Student: How does a binder grip a site this polar? A helix rich in acidic side chains and glutamines lies beside the edge of a strand, and water already suits those groups well.

Tutor: It has to replace that water with well-placed hydrogen bonds and charges, and cover what nonpolar surface there is. Here the target is a phage tail terminator family protein from Lactobacillus delbrueckii, and the binder is a nanobody. No binding has been measured; every structure and effect we discuss is a computed prediction.

Student: These are the sequences, each numbered sequentially, without antibody numbering.

Target: MMDRDTIEEIAQVLQQIFGEDTVIYAENQPNGFKEPSFYVRNTYTNADYELAGYQFIKQNFQVIYFASEENANEQLVDVSNKLLAGFQYVGQDLALGKTCTADSTERTLDLQFFLQRRYATEEDDSEKMKGLDYNGRTK

Starting nanobody: QVQLVESGGGLVRTGGSLRLSCAASGSGLTYKSKKWYRQAPGLQREWIATILSSGTKIYASSVEGRFTGSRENEETVYLYLNNLEPEDTAVYYCEVVLEETGESYWGQGTQVTVSS

Where do they meet?

Tutor: The binder's K35, in CDR1, forms a salt bridge with the target's E8, close to the like charge of target R4. In CDR2, L52, T56 and I58 cover the target helix at E8, A11, Q12 and Q15, while Y59 pairs with the strand at I24 and A26. Framework residues W47 and S61 reach target loop residues E27 and N28. All substitutions are in the binder, and each design is compared with the baseline, the best one so far.

Student: What is the expected affinity change for T56K?

Tutor: A large decrease. T56 rests against the target's A11, Q12 and Q15 and hydrogen bonds to Q15. With lysine, no reliable complex emerges. I infer that a long, charged side chain fits poorly where a compact one sits so close to the helix.

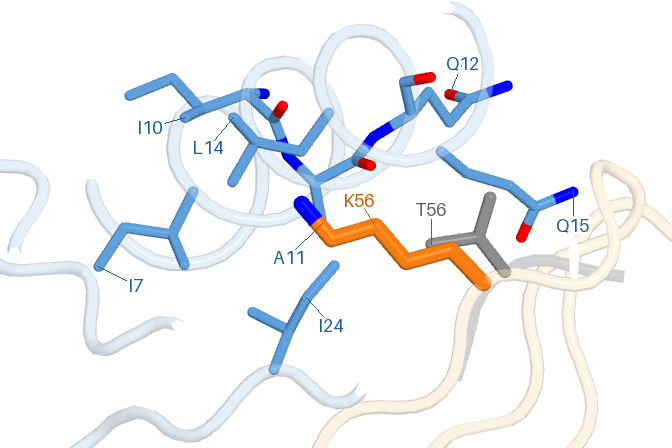
T56K laid onto the earlier pose near target A11, Q12 and Q15, with the old side chain gray, the new one orange and target residues blue. Only one of the repeated predictions is pictured each time, with dashes for its possible hydrogen bonds; some don't hold up in repeat predictions, and the text doesn't count them.

Student: Is S54E predicted to strengthen or weaken binding?

Tutor: Predicted to strengthen it. The serine in CDR2 only grazes target Q12 and Q15, whereas glutamate lies against Q12 and hydrogen bonds to it. A carboxylate is a good acceptor for a glutamine amide, which may explain the gain. S54E joins the baseline.

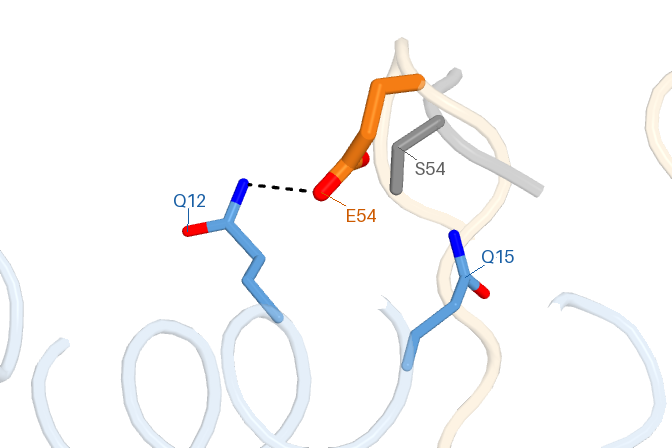
S54E with target Q12 and Q15.

Student: Should I expect G55S to boost binding?

Tutor: No, expect a steep decline. G55 makes only slight contact with target Q15, yet serine leaves the binder's placement uncertain. Contacts don't explain that. Glycine can adopt backbone angles that strain other residues, and the CDR2 turn may depend on them.

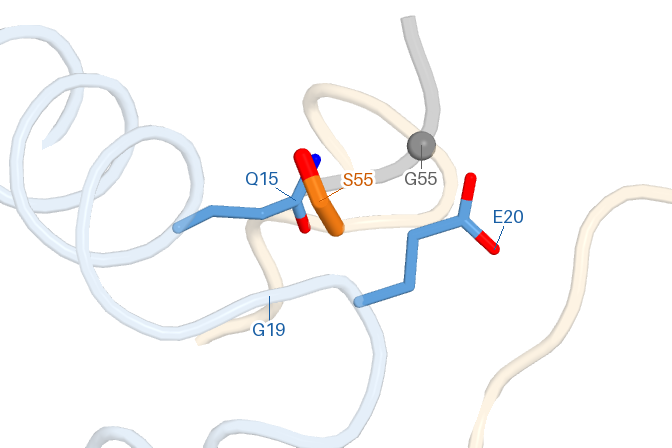
G55S laid onto the earlier pose near target Q15, G19 and E20.

Student: How is affinity expected to change with L52F and G55I together?

Tutor: It is expected to fall sharply. L52 lies across target E8 and Q12, and G55 skims Q15, but this design has no dependable bound arrangement. Since serine at 55 is already so costly, losing glycine could be enough, which leaves phenylalanine's own effect unknown.

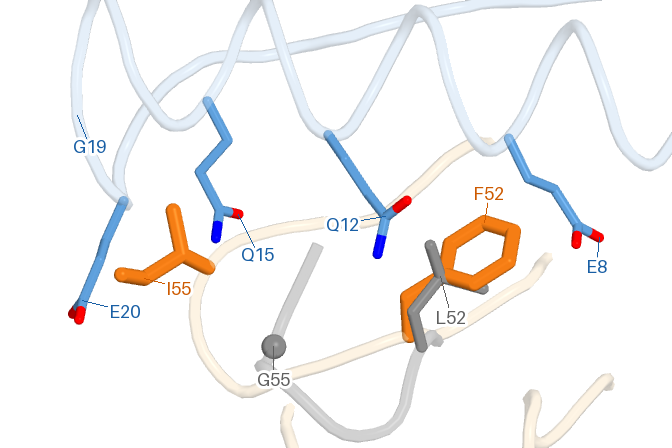
L52F and G55I laid onto the earlier pose near target E8, Q12 and Q15.

Student: Are L52E and I58M predicted to strengthen or weaken binding?

Tutor: To weaken it greatly. L52 and CDR2's I58 both lean on target E8, with I58 also covering A11, and the model cannot settle the variant on the target. Glutamate might repel E8, or methionine might fit less snugly; the pair doesn't tell us which.

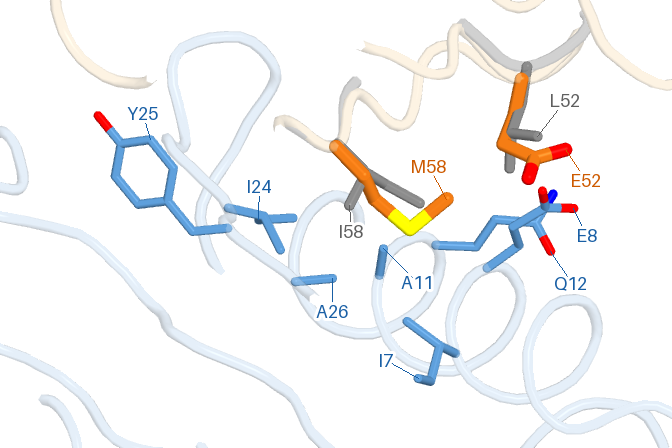
L52E and I58M laid onto the earlier pose near target E8, A11 and Q12.

Student: Should I expect a boost from K57H with Y59G?

Tutor: No, a large decline is likely. K57, in CDR2, only brushes target Q15, E20 and I24, while Y59 makes backbone hydrogen bonds to I24 and A26 and rests on Y25. The variant's docking is uncertain. Glycine removes the ring and could loosen that backbone pairing, though histidine may contribute.

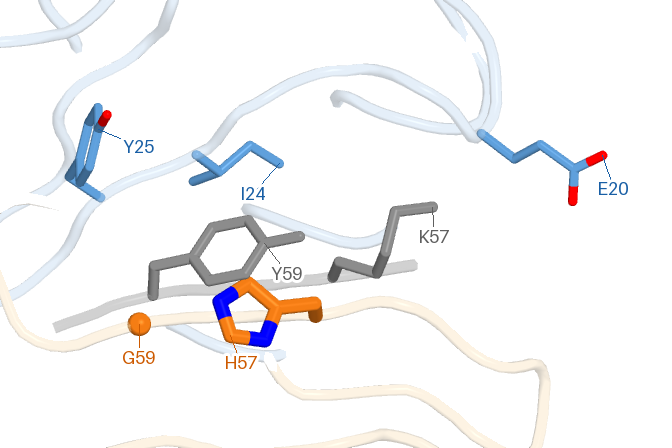
K57H and Y59G with target E20, I24 and Y25.

Student: What affinity change is expected for L52G with I58L?

Tutor: A large decrease, with no trustworthy complex. Glycine strips away the side chain covering target E8 and Q12, and leucine moves the branch point of the one covering E8 and A11. Either could spoil the fit against the helix.

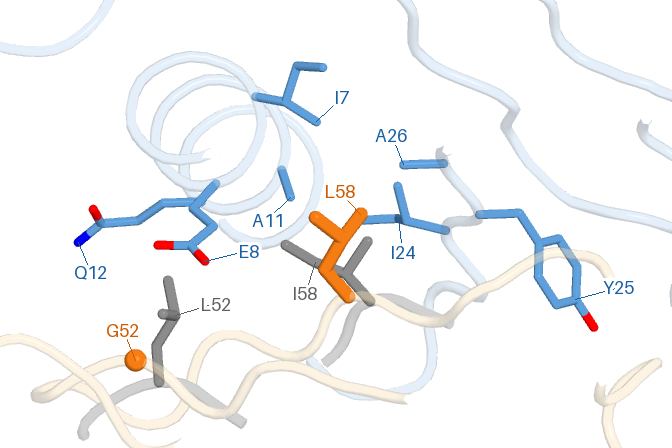
L52G and I58L laid onto the earlier pose near target E8, A11 and Q12.

Student: Does the model have Y59K strengthening or weakening binding?

Tutor: Weakening it. Lysine keeps the backbone hydrogen bonds to target I24 and A26 and still touches Y25, so the contacts alone give no reason. Perhaps a flat aromatic ring covers Y25 better than a flexible chain does.

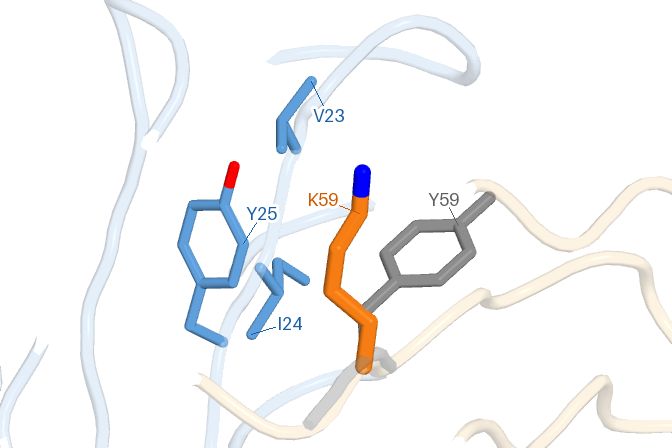
Y59K with target V23, I24 and Y25.

Student: Should I expect K35R to boost binding?

Tutor: Yes, a large boost is likely. Lysine bridges only to target E8, while arginine bridges to both D5 and E8 and lies against R4. The binder's W47 also gains contact with R4, and T50, in CDR2, gains a hydrogen bond to E8. The broad guanidinium group probably spans the acids in a way lysine's tip cannot. K35R is carried forward.

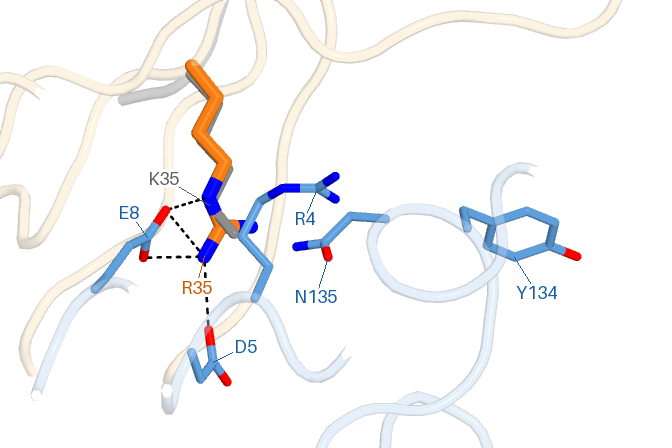
K35R with target R4, D5 and E8.

Student: What is the expected affinity change for S33K?

Tutor: None to speak of. In CDR1, S33 hardly reaches target E8, and lysine forms salt bridges with D5 and E8. The binder's I58 gains contact with target A26, but both L52 and I58 lose contact with E8. These changes may cancel, and the baseline keeps serine.

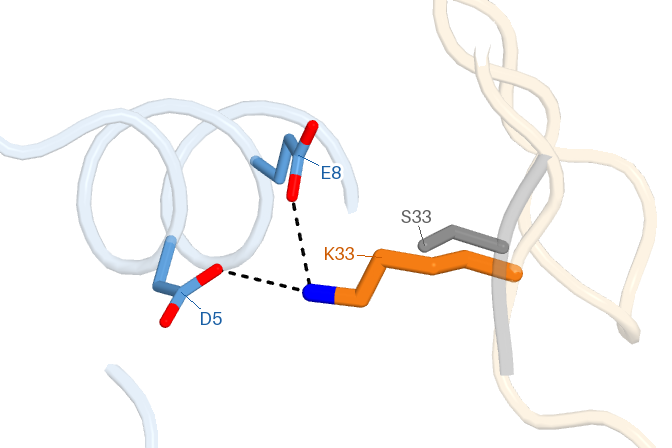
S33K with target D5 and E8.

Student: Is R35K with T56W predicted to strengthen or weaken binding?

Tutor: Predicted to weaken it severely, and no convincing complex forms. The design gives up the arginine bridging target D5 and E8 and puts a bulky ring where threonine meets A11 and Q15. Crowding at 56 would fit the T56K result, but both substitutions may matter.

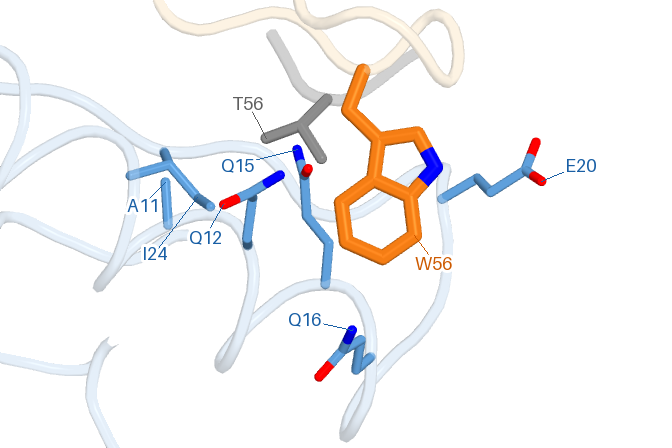
T56W, from the design that also carries R35K, with target A11, Q12 and Q15.

Student: Should I expect L52M with E54D to boost binding?

Tutor: Yes, a boost is likely. Methionine covers target E8 and Q12, as leucine does. Aspartate keeps the contact and hydrogen bond with Q12, and the position gains a backbone hydrogen bond with Q15. The shorter acid may let the loop sit closer, but neither substitution can take the credit alone. Both enter the baseline.

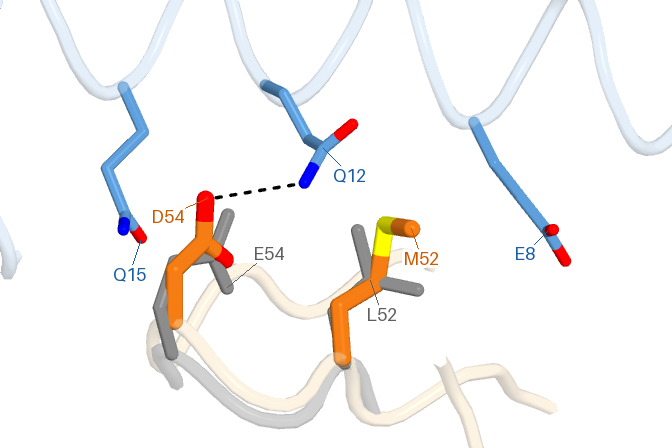
L52M and E54D with target E8, Q12 and Q15.

Student: What affinity change should I expect from S33N with Y59D?

Tutor: A decrease. Asparagine turns a faint contact with target E8 into a hydrogen bond, and aspartate keeps the strand pairing and the contact with Y25. However, the binder's S61 loses a hydrogen bond to the backbone of target E27. Losing the ring at 59 is a plausible cause, as with Y59K, though it isn't isolated here.

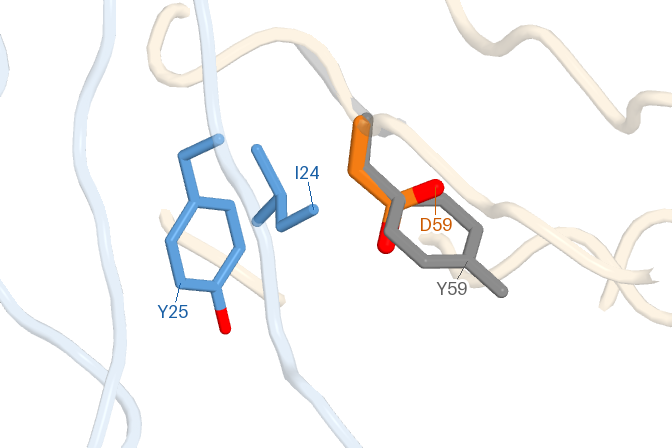
Y59D, from the design that also carries S33N, with target I24 and Y25.

Student: Are T50V and Y59S predicted to strengthen or weaken binding?

Tutor: To weaken it greatly, leaving the binding mode unresolved. Valine resembles threonine in shape but lacks the hydroxyl to bond with target E8. Serine offers little surface to Y25. The helix and the strand may both lose support at once.

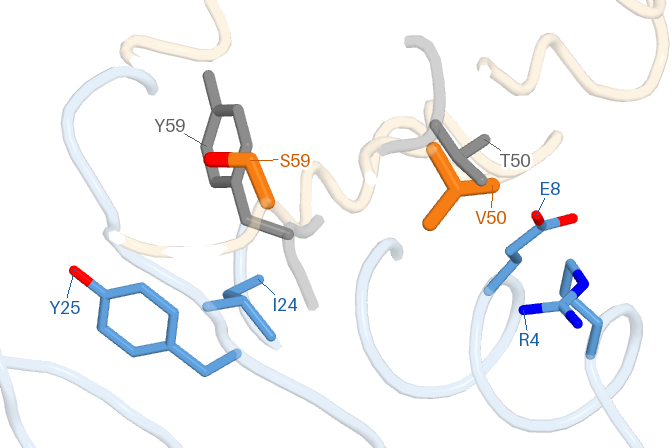
T50V and Y59S laid onto the earlier pose near target E8, I24 and Y25.

Student: Should I expect Y59M to boost binding?

Tutor: No, expect a decline. The backbone bonds to target I24 and A26 and the contact with Y25 all remain, so again the contacts don't explain it. Methionine is uncharged, which suggests that lysine's charge is not the whole problem and that tyrosine itself matters.

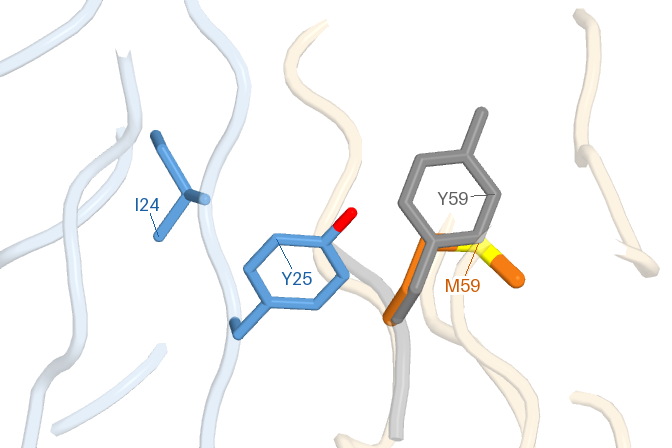
Y59M with target I24 and Y25.

Student: What is the expected affinity change for R35K alone?

Tutor: A decrease. Lysine keeps the salt bridge to target E8 but loses the bridge to D5 and the contact with R4. The binder's W47 also leaves R4, and T50 loses its hydrogen bond to E8. This reverses the gains from K35R, suggesting that arginine organizes its neighbors as well as supplying charge.

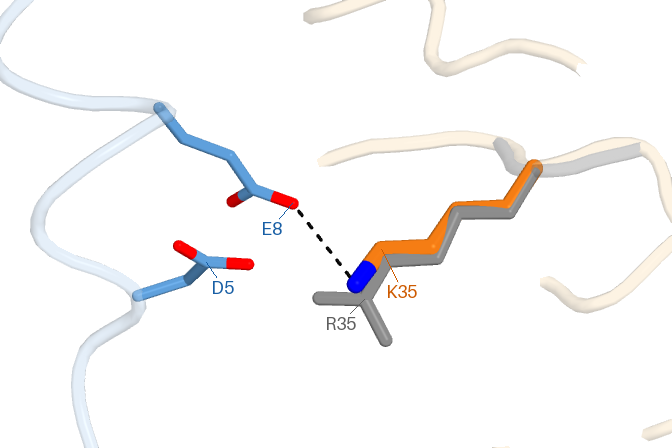
R35K with target D5 and E8, the old binder laid onto the new pose.

Student: On the current baseline, is S33K predicted to strengthen or weaken binding?

Tutor: Neither; predicted binding stays about the same. Lysine again replaces a glancing contact with salt bridges to target D5 and E8, this time with no loss apparent elsewhere. The binder's R35 already engages those acids, so another cation may barely repay the cost of shedding its water. Serine stays.

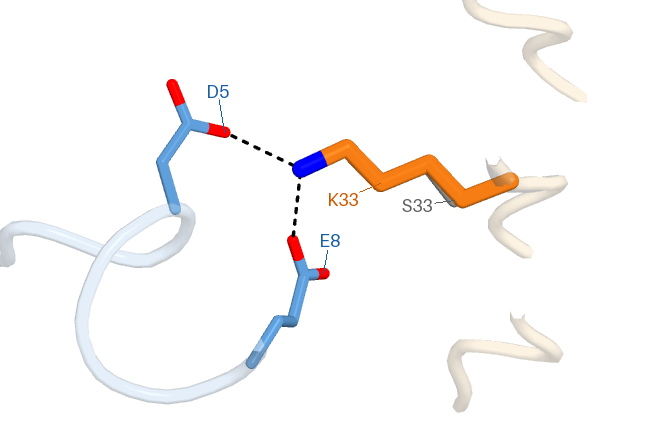
S33K with target D5 and E8.

Student: Which design is best overall?

Tutor: The one carrying K35R, L52M and S54D. It is predicted to bind far better than the starting nanobody, and its interface is modelled with confidence.

Final nanobody: QVQLVESGGGLVRTGGSLRLSCAASGSGLTYKSKRWYRQAPGLQREWIATIMSDGTKIYASSVEGRFTGSRENEETVYLYLNNLEPEDTAVYYCEVVLEETGESYWGQGTQVTVSS

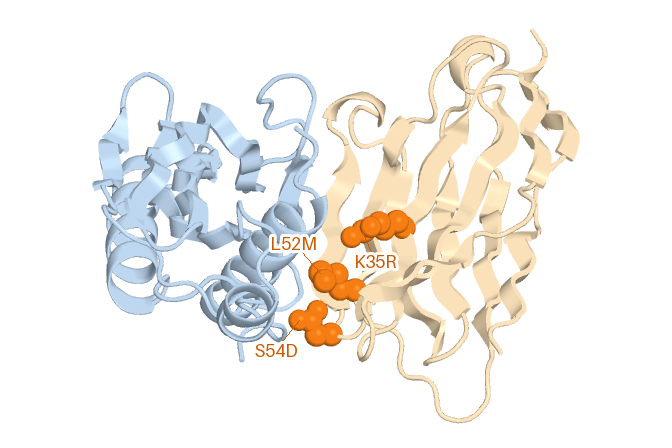
The whole final complex, with the target pale blue, the binder pale orange and the side chains that differ from the start as orange spheres.

Student: So what does this target want from a binder?

Tutor: At the target's D5 and E8, the predictions favor arginine at binder position 35, despite the nearby charge of R4. It is supported by W47 against R4 and by T50 bonding to E8. Along the helix, they favor a small acid at 54 for Q12, compact T56 for A11 and Q15, and nonpolar side chains at 52 and 58. The best design has methionine and isoleucine there, although those positions change only in paired substitutions. At the strand, they favor Y59, with its backbone paired to I24 and A26 and its side chain against Y25, while S61 and S62 hydrogen bond around A26 to N28.

They argue against replacing G55, putting a long or bulky side chain at 56, or trading Y59 for a flexible or small residue. Extra positive charge at 33 brings no predicted gain, so a new salt bridge is not by itself a reason to keep a substitution.